# Mutating an antibody Fv against a DivIVA domain-containing protein

Our target was a DivIVA domain-containing protein from Nocardioides.

Target sequence, possibly a single domain: MALSPHDIESQRFTPVRLRHGYEMSAVDELLDQASAAHTALIQENDDLEARRVDPREVPGGPATMRVMRPEAVREARFEQVRWREGYDIGEVDDFLAAVEASLRELHQRNDALHRG

Starting Fv, numbered sequentially along each chain: VH: DVQLQESGPSLVKPSQTLSLTCSVTGDSISRYYWSWIRKFPGNRLEYMGYVNKKGKTYYNPSLKSRISITRDTSKNQYYLDLNSVTTEDTATYYCANGDNSYWGQGTLVTVSA VL: DIVLTQSPATLSVTPGNSVSLSCRASQSVSLSFHWYQQKSHESPRLLIKFISMRASGIPSRFSGSGSGTDFTLSINSVETEDFGMYFCQQYSNNLYTFGGGTKLEIK

This is the structural model for those sequences.
Amino acid sequence: MALSPHDIESQRFTPVRLRHGYEMSAVDELLDQASAAHTALIQENDDLEARRVDPREVPGGPATMRVMRPEAVREARFEQVRWREGYDIGEVDDFLAAVEASLRELHQRNDALHRG
Amino acid sequence: DVQLQESGPSLVKPSQTLSLTCSVTGDSISRYYWSWIRKFPGNRLEYMGYVNKKGKTYYNPSLKSRISITRDTSKNQYYLDLNSVTTEDTATYYCANGDNSYWGQGTLVTVSA
Amino acid sequence: DIVLTQSPATLSVTPGNSVSLSCRASQSVSLSFHWYQQKSHESPRLLIKFISMRASGIPSRFSGSGSGTDFTLSINSVETEDFGMYFCQQYSNNLYTFGGGTKLEIK
């Protein structure tokens, strides 16, 4: 099962400044890429399952080859900040684990649909 | 700590526009998503729509011709306008943040002649 | 298009006992599936997000499970403060929809 792009775009993290937090714009940029990847994968997987499109005729090739991969989420590093607002580190780490798992499922499904 | 508070009229006549304000403290509305939800008599919840951090809106298709959600980032407020109301729009109206982890207290709006 | 059907409509329980609340979807849903509690004269409160993740501040006696079309909210050892309405919610096709709710009341 996968997250929706809306779930990723609407996720709120607690701002912190009296302890280290993740730099906000870097987290936001990663999540924007993850949301875009979810949009592309969900749309293409739905089209392939409903047989609205031929796997060999997908413009630009399989979505799994064109969008952010789950490893990019797992390996992401963010500047930590203090004395200015950053995102709560634990909340970001927990949510990114869910994003990585969701993205992995979508990629695996896309691969399978293109092989079948 | 994020707090949301609905304000507006408690009684609106049929065919008029229902207008509500959500005032947000503890967070900037320009950074996150903000939504409106309503609860009808009989405990049915309906998601009405949201505005995203770029100011783009998304509406429940059942309301799309009548609903408008706007915001004023300088006042840290966002708004609901629901046009052409009927008695079927009588509900408790809630504002909430985009992941629904913070809700306002709700305001009952009765549509009656 | 996705309809969420909650059952039972009302569940009577003696405090200290455990309960399970059911939510069935008319089609498979994604991880975008959540549970809310609403007590009398209060706003809804997010309990469980993404099927099984407790929201901040939610006691461990609440848990969620399920996949596909079948989802369950479990409350282990119900406390008197737990009585009220429980709603499931899903997101698909740019729309959140809610289930009709289950009323948890004292037996």
């Amino acid at each position: 099962m996968a997250l929706s792009p809306h779930d990723i775009e609407s996720q709120r993290f607690t701002p912190v400044r009296l302890r280290h937090g993740y730099e906000m714009s870097a987290v936001d940029e990663l999540l924007d890429q993850a949301s875009a990847a979810h949009t592309a994968l969900i749309q293409e997987n739905d089209d392939l399952e409903a047989r609205r499109v031929d796997p060999r005729e997908v413009p630009g090739g399989p979505a799994t080859m064109r969008v952010m991969r789950p490893e990019a989420v797992r390996e992401a590093r963010f500047e930590q900040v203090r004395w200015r607002e950053g995102y709560d580190i634990g909340e970001v780490d927990d949510f990114l684990a869910a994003v990585e798992a969701s993205l992995r499922e979508l990629h695996q499904r896309n691969d399978a649909l293109h092989r079948g | 700590d994020v707090q949301l508070q609905e304000s507006g009229p408690s009684l609106v006549k049929p065919s008029q526009t229902l207008s509500l304000t959500c005032s947000v403290t503890g967070d900037s509305i320009s950074r996150y998503y903000w939504s409106w939800i309503r609860k009808f008599p009989g405990n049915r919840l309906e998601y009405m729509g949201y505005v995203n951090k770029k100011g783009k809106t998304y509406y429940n298709p059942s309301l799309k011709s009548r609903i408008s959600i706007t915001r004023d980032t300088s006042k840290n407020q966002y708004y609901l306008d629901l046009n052409s109301v009927t008695t079927e729009d009588t509900a408790t109206y809630y504002c909430a943040n985009g992941d629904n982890s913070y809700w306002g207290q709700g305001t009952l709006v009765t549509v009656s002649a | 298009d996705i309809v969420l059907t909650q059952s039972p409509a009302t569940l009577s329980v003696t405090p200290g006992n455990s309960v399970s609340l059911s939510c069935r979807a008319s089609q498979s849903v994604s991880l975008s599936f959540h549970w809310y509690q609403q007590k009398s004269h209060e706003s809804p409160r997010l309990l469980i997000k993404f099927i099984s993740m407790r929201a901040s501040g939610i006691p461990s006696r609440f848990s969620g499970s399920g996949s596909g079309t079948d989802f369950t909210l479990s409350i282990n050892s119900v406390e008197t403060e737990d009585f009220g309405m429980y709603f499931c919610q899903q997101y698909s096709n740019n729309l959140y929809t809610f289930g009709g709710g289950t009323k948890l009341e004292i037996k």

Every structure and every change in binding here came from prediction, not from measurement.

## Trial 1: heavy Y33S

We began with heavy Y33S, in CDR-H1, and it came out ahead of the starting design in the prediction. The tyrosine had rested against the target's helical residues H6, E9 and S10, hydrogen bonding to E9. Serine gave all that up and hydrogen bonded to S10 instead.

Other contacts shifted too: light H34 gained a hydrogen bond to target D7, and heavy D99 took over from heavy Y102 in packing against target R12. One reading is that removing the bulky ring let the surfaces settle together differently. This design became the current lead.

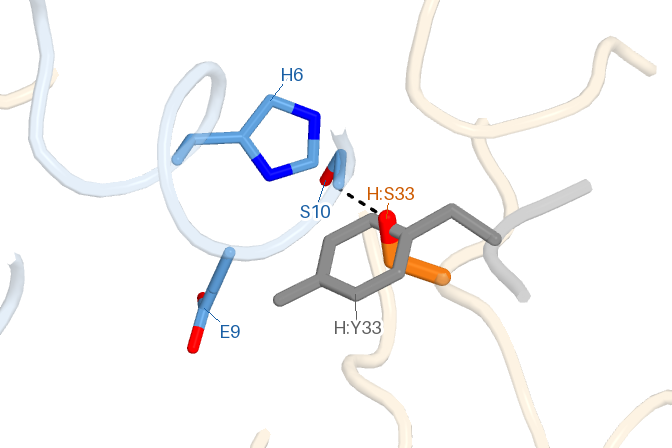
Heavy Y33S, with the old side chain in gray, the new one in orange, and target H6, E9 and S10 in blue. Here and below, any dashes link polar atoms that lie close in one sampled model; the text goes by what most predictions agree on, which may be fewer bonds.

## Trial 2: heavy D27R/D99N and light Y91V

Heavy D27R/D99N with light Y91V came out far behind the current lead in the prediction. Heavy D27 had formed a salt bridge with target R12, heavy D99 had lain against that same arginine, and light Y91 had covered target S4 and P5.

The variant could not be placed reliably on the target, so we had no new contacts to read. An arginine facing R12 could have been repelled, and valine could have left a gap, but we could not separate those possibilities.

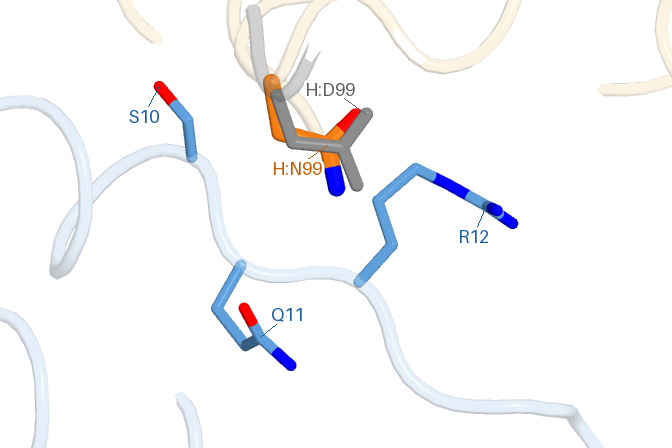
Heavy D99N beside target S10, Q11 and R12.

## Trial 3: heavy Y50H

With heavy Y50H, in CDR-H2, the prediction was essentially level, and the current lead stayed. Histidine kept the tyrosine's packing against target H6 and added a hydrogen bond to it. Elsewhere, heavy S33 lost its bond to target S10, and light S32 its bond to the backbone of target S4. The gains and losses may simply have cancelled.

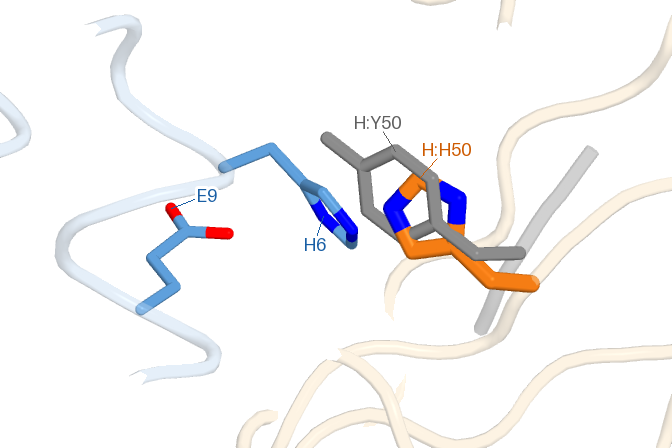
Heavy Y50H with target H6 and E9.

## Trial 4: heavy N52I

Next was heavy N52I, also in CDR-H2, which came out behind in the prediction. The asparagine had both packed against target E9 and hydrogen bonded to it. Isoleucine, whose side chain has no donor to offer a carboxylate, only grazed it. The bonds from heavy S33 to target S10 and from light H34 to target D7 also disappeared. This suggested that E9 preferred a polar partner, and the asparagine stayed.

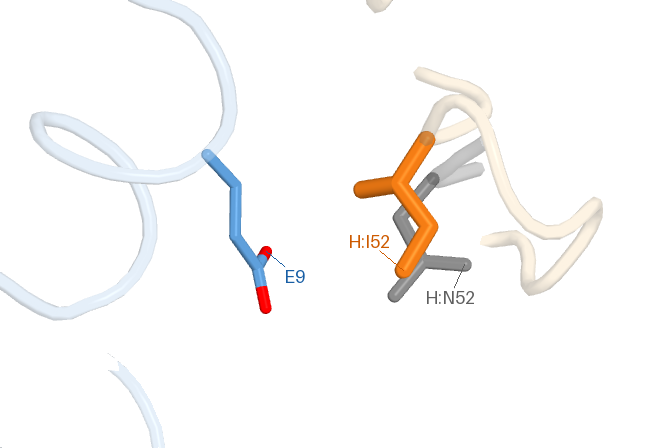
Heavy N52I next to target E9.

## Trial 5: heavy D99N

On its own, heavy D99N in CDR-H3 came out about even with the current lead in the prediction, and was not kept. Asparagine, similar in shape to aspartate but uncharged, still lay against target R12 and also reached S10. So the negative charge seemed dispensable, even beside an arginine, and this mutation alone was unlikely to explain trial 2.

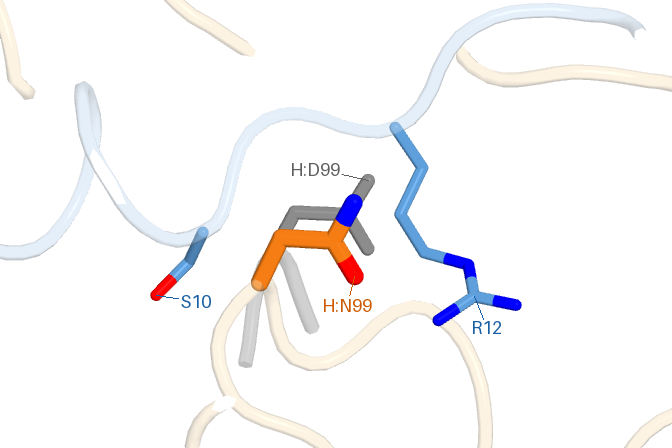
Heavy D99N with target S10 and R12.

## Trial 6: heavy Y32N

Heavy Y32N, in CDR-H1, left the prediction about where it was. The tyrosine had leaned on target R12, whereas the shorter asparagine hardly reached it. Meanwhile heavy Y50 picked up a hydrogen bond to target E9. Either the ring contributed little or the new bond made up for it. The current lead kept its tyrosine.

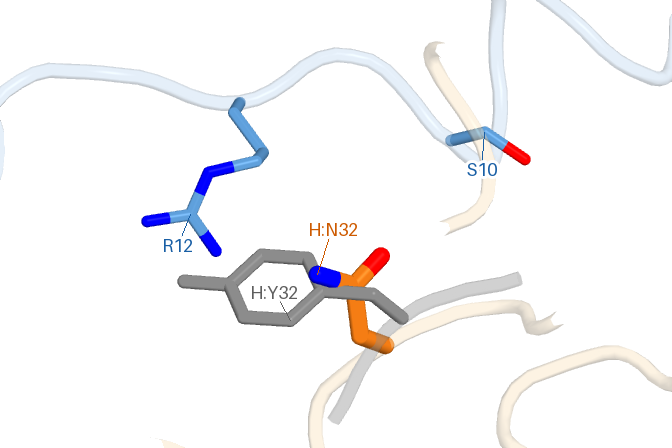
Heavy Y32N near target S10 and R12.

## Trial 7: heavy Y50H/D99N and light I51V

Combining heavy Y50H/D99N with light I51V gave roughly a tie in the prediction, so nothing was carried forward. Heavy H50 still sat against target H6, while heavy N99 left target R12 and only brushed S10 and Q11. At light position 51, in CDR-L2, valine made as little contact with target M1 as isoleucine had.

Hydrogen bonds to target S4, D7 and S10 were lost, perhaps offset by new packing of heavy V2 against target R12 and light Y91 against target H6.

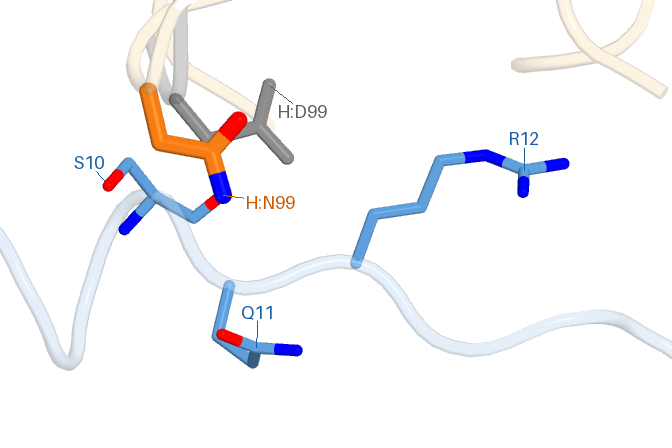
Heavy D99N alongside target S10, Q11 and R12.

## Trial 8: heavy G98Y

Heavy G98Y, in CDR-H3, fell far behind in the prediction and was dropped. The glycine had lain just within reach of target H6 and S10, and with tyrosine there was no dependable model of the complex. Glycine takes up almost no room and allows unusual backbone angles, so a large ring may have crowded the target's helix or distorted the loop.

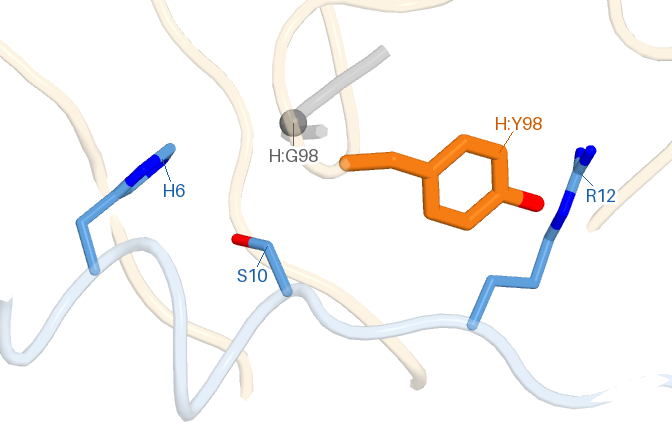
Heavy G98Y with target H6, S10 and R12.

## Trial 9: heavy Y50L/Y58P and light S32Q

For heavy Y50L/Y58P with light S32Q, the prediction put the design far behind the current lead. Heavy Y50 had packed against target H6, and heavy Y58 had made no lasting contact. Light S32, in CDR-L1, had hydrogen bonded to target S4 and D7, including the S4 backbone.

No convincing arrangement emerged for the variant. Glutamine may have been too long for the serine's place, proline may have disturbed CDR-H2, or leucine may have been a poor substitute for a ring. None could be singled out.

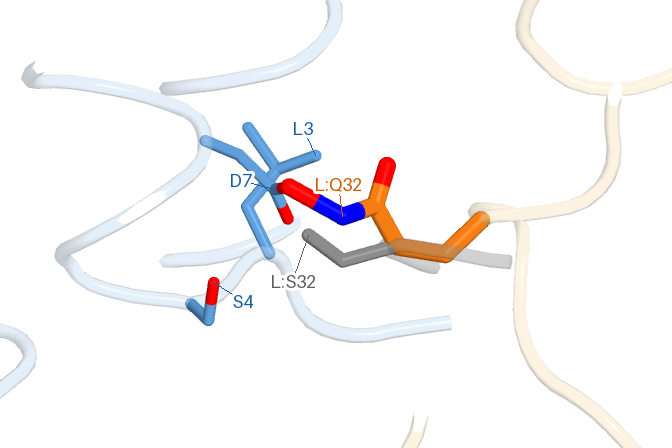
Light S32Q beside target L3, S4 and D7.

## Trial 10: heavy Y50Q/K54F and light Y91H

Heavy Y50Q/K54F with light Y91H came out behind in the prediction and was set aside. Heavy Q50 kept the packing against target H6 and added a hydrogen bond. Heavy K54 had only skimmed target D32, and phenylalanine found no regular partner. Light H91 traded the tyrosine's packing against target S4 and P5 for a hydrogen bond to D7.

Light L31 and S32 also lost their bonds to the target's backbone at A2 and S4. The new polar contacts may not have repaid that looser hold on the N-terminus, though we could not tell which mutation was responsible.

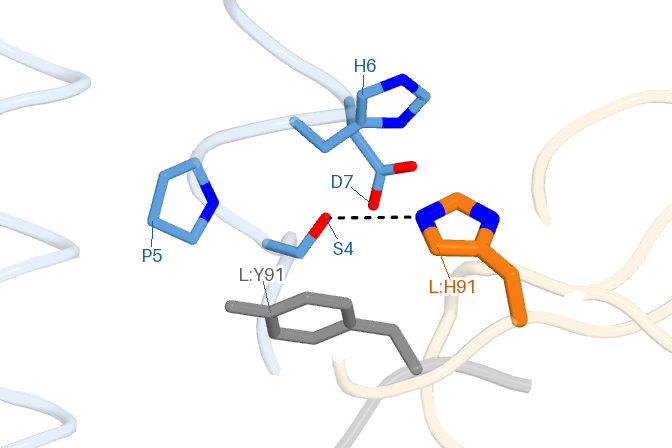
Light Y91H with target S4, P5, H6 and D7.

## Trial 11: heavy N97Q/D99W and light I51Y

Then came heavy N97Q/D99W with light I51Y, which landed far behind the current lead in the prediction. Heavy D99 had rested on target R12, with heavy N97 at the edge of that contact, and light I51 had grazed target M1. Each replacement was larger, so crowding was plausible, but the variant's position was too uncertain for contacts to explain the result.

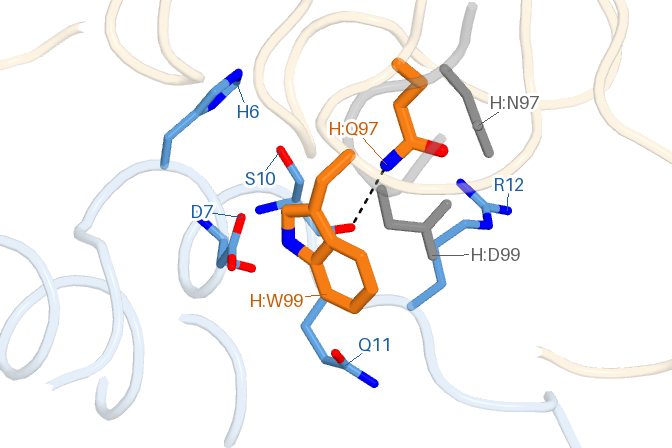
Heavy N97Q/D99W with target H6, D7, S10, Q11 and R12.

## Trial 12: light Y91W

Light Y91W, in CDR-L3, came out ahead in the prediction. Tryptophan preserved the tyrosine's packing against target S4 and P5 and also reached I42. Proline and isoleucine offer nonpolar surfaces, and the broader indole ring probably covered them more fully. The current lead now carried heavy Y33S and light Y91W.

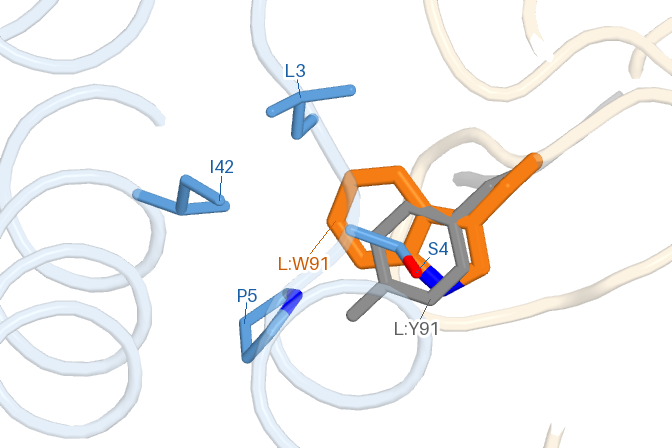
Light Y91W among target L3, S4, P5 and I42.

## Trial 13: heavy Y50H/D99N and light S30D

Adding heavy Y50H/D99N and light S30D moved the design ahead of the current lead in the prediction. Light S30, in CDR-L1, had hydrogen bonded to the backbone of target A2. Aspartate kept that bond, packed against target M1 and A2, and formed a salt bridge with R109. Heavy H50 stayed against target H6, while heavy N99 exchanged the aspartate's packing against target S10 and R12 for glancing contact with S10 and Q11.

The salt bridge was a tempting explanation, since the heavy mutations had made little difference earlier. But those trials lacked light W91, and light S30D was never tried alone, so the credit belonged to the combination. All three mutations entered the current lead.

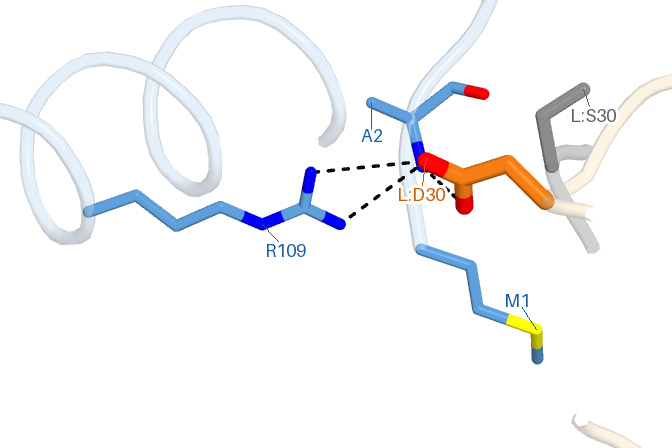
Light S30D with target M1, A2 and R109.

## Trial 14: light W91Q

With light W91Q, the design came out far behind in the prediction. In the current lead, the tryptophan had shifted to lie against target H6. Glutamine kept that contact and added hydrogen bonds to target S4 and D7, and heavy K54 even gained a salt bridge with target D32.

The contacts alone did not explain so large a drop. The likeliest inference was that this position needed aromatic bulk, which extra hydrogen bonds could not replace. The tryptophan stayed.

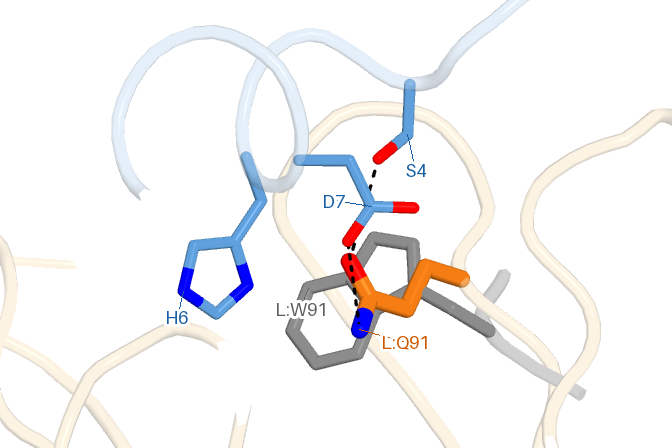
Light W91Q beside target S4, H6 and D7.

## Trial 15: light S32R

Light S32R finished far behind the current lead in the prediction. The serine had hydrogen bonded to target D7, and the arginine variant had no trustworthy placement. You might have expected arginine to pair with that aspartate, but there was probably too little room. That reading also fitted trial 9, where glutamine replaced this serine alongside other mutations.

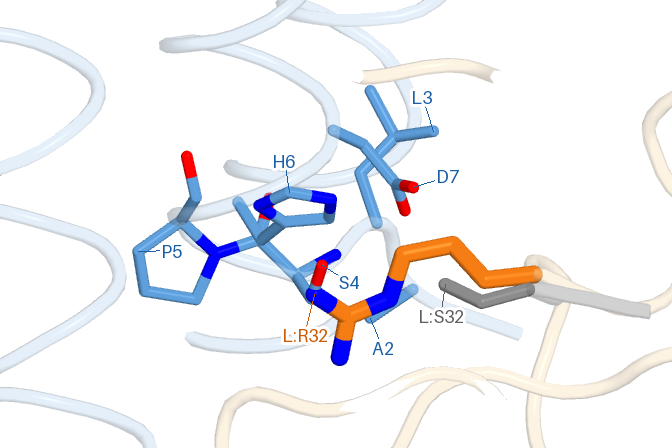
Light S32R, overlaid on the current lead's pose, with target A2, L3, S4, P5, H6 and D7.

## What the predictions favored

The best design came from trial 13 and carried heavy Y33S/Y50H/D99N and light S30D/Y91W. It came out far ahead of the start in the prediction, with an interface modelled at moderate confidence.

Final Fv: VH: DVQLQESGPSLVKPSQTLSLTCSVTGDSISRYSWSWIRKFPGNRLEYMGHVNKKGKTYYNPSLKSRISITRDTSKNQYYLDLNSVTTEDTATYYCANGNNSYWGQGTLVTVSA VL: DIVLTQSPATLSVTPGNSVSLSCRASQSVDLSFHWYQQKSHESPRLLIKFISMRASGIPSRFSGSGSGTDFTLSINSVETEDFGMYFCQQWSNNLYTFGGGTKLEIK

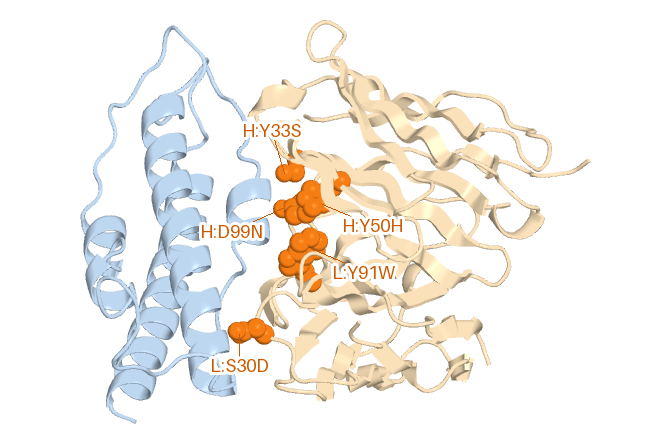
The whole final complex, with the target in pale blue, the binder in pale orange, and side chains that differ from the start as orange spheres.

So what did this target want? In the models, the light chain held its N-terminus: light L31 packed along target M1 to L3 and paired with the A2 backbone, while light F50 covered target L3 and D7. Here the predictions favored a small hydrogen-bonding residue at light 32, facing target D7, and a large aromatic at light 91. As part of a combination, they also favored an acid at light 30, near target R109.

Target H6 sat among light W91, light Y96, the backbone of heavy G98, and heavy position 50, where tyrosine and histidine served about equally. Along the same helix, the predictions favored serine over tyrosine at heavy 33, and a polar partner for target E9 at heavy 52. Heavy 32 and 99 each tolerated asparagine. Heavy D27, R31 and K53 made salt bridges with target R12, D28 and D32, respectively, although none was tested alone.

What the predictions argued against was bulk at heavy 98 or light 32, a nonpolar side chain at heavy 52, and giving up the ring at light 91 in exchange for hydrogen bonds.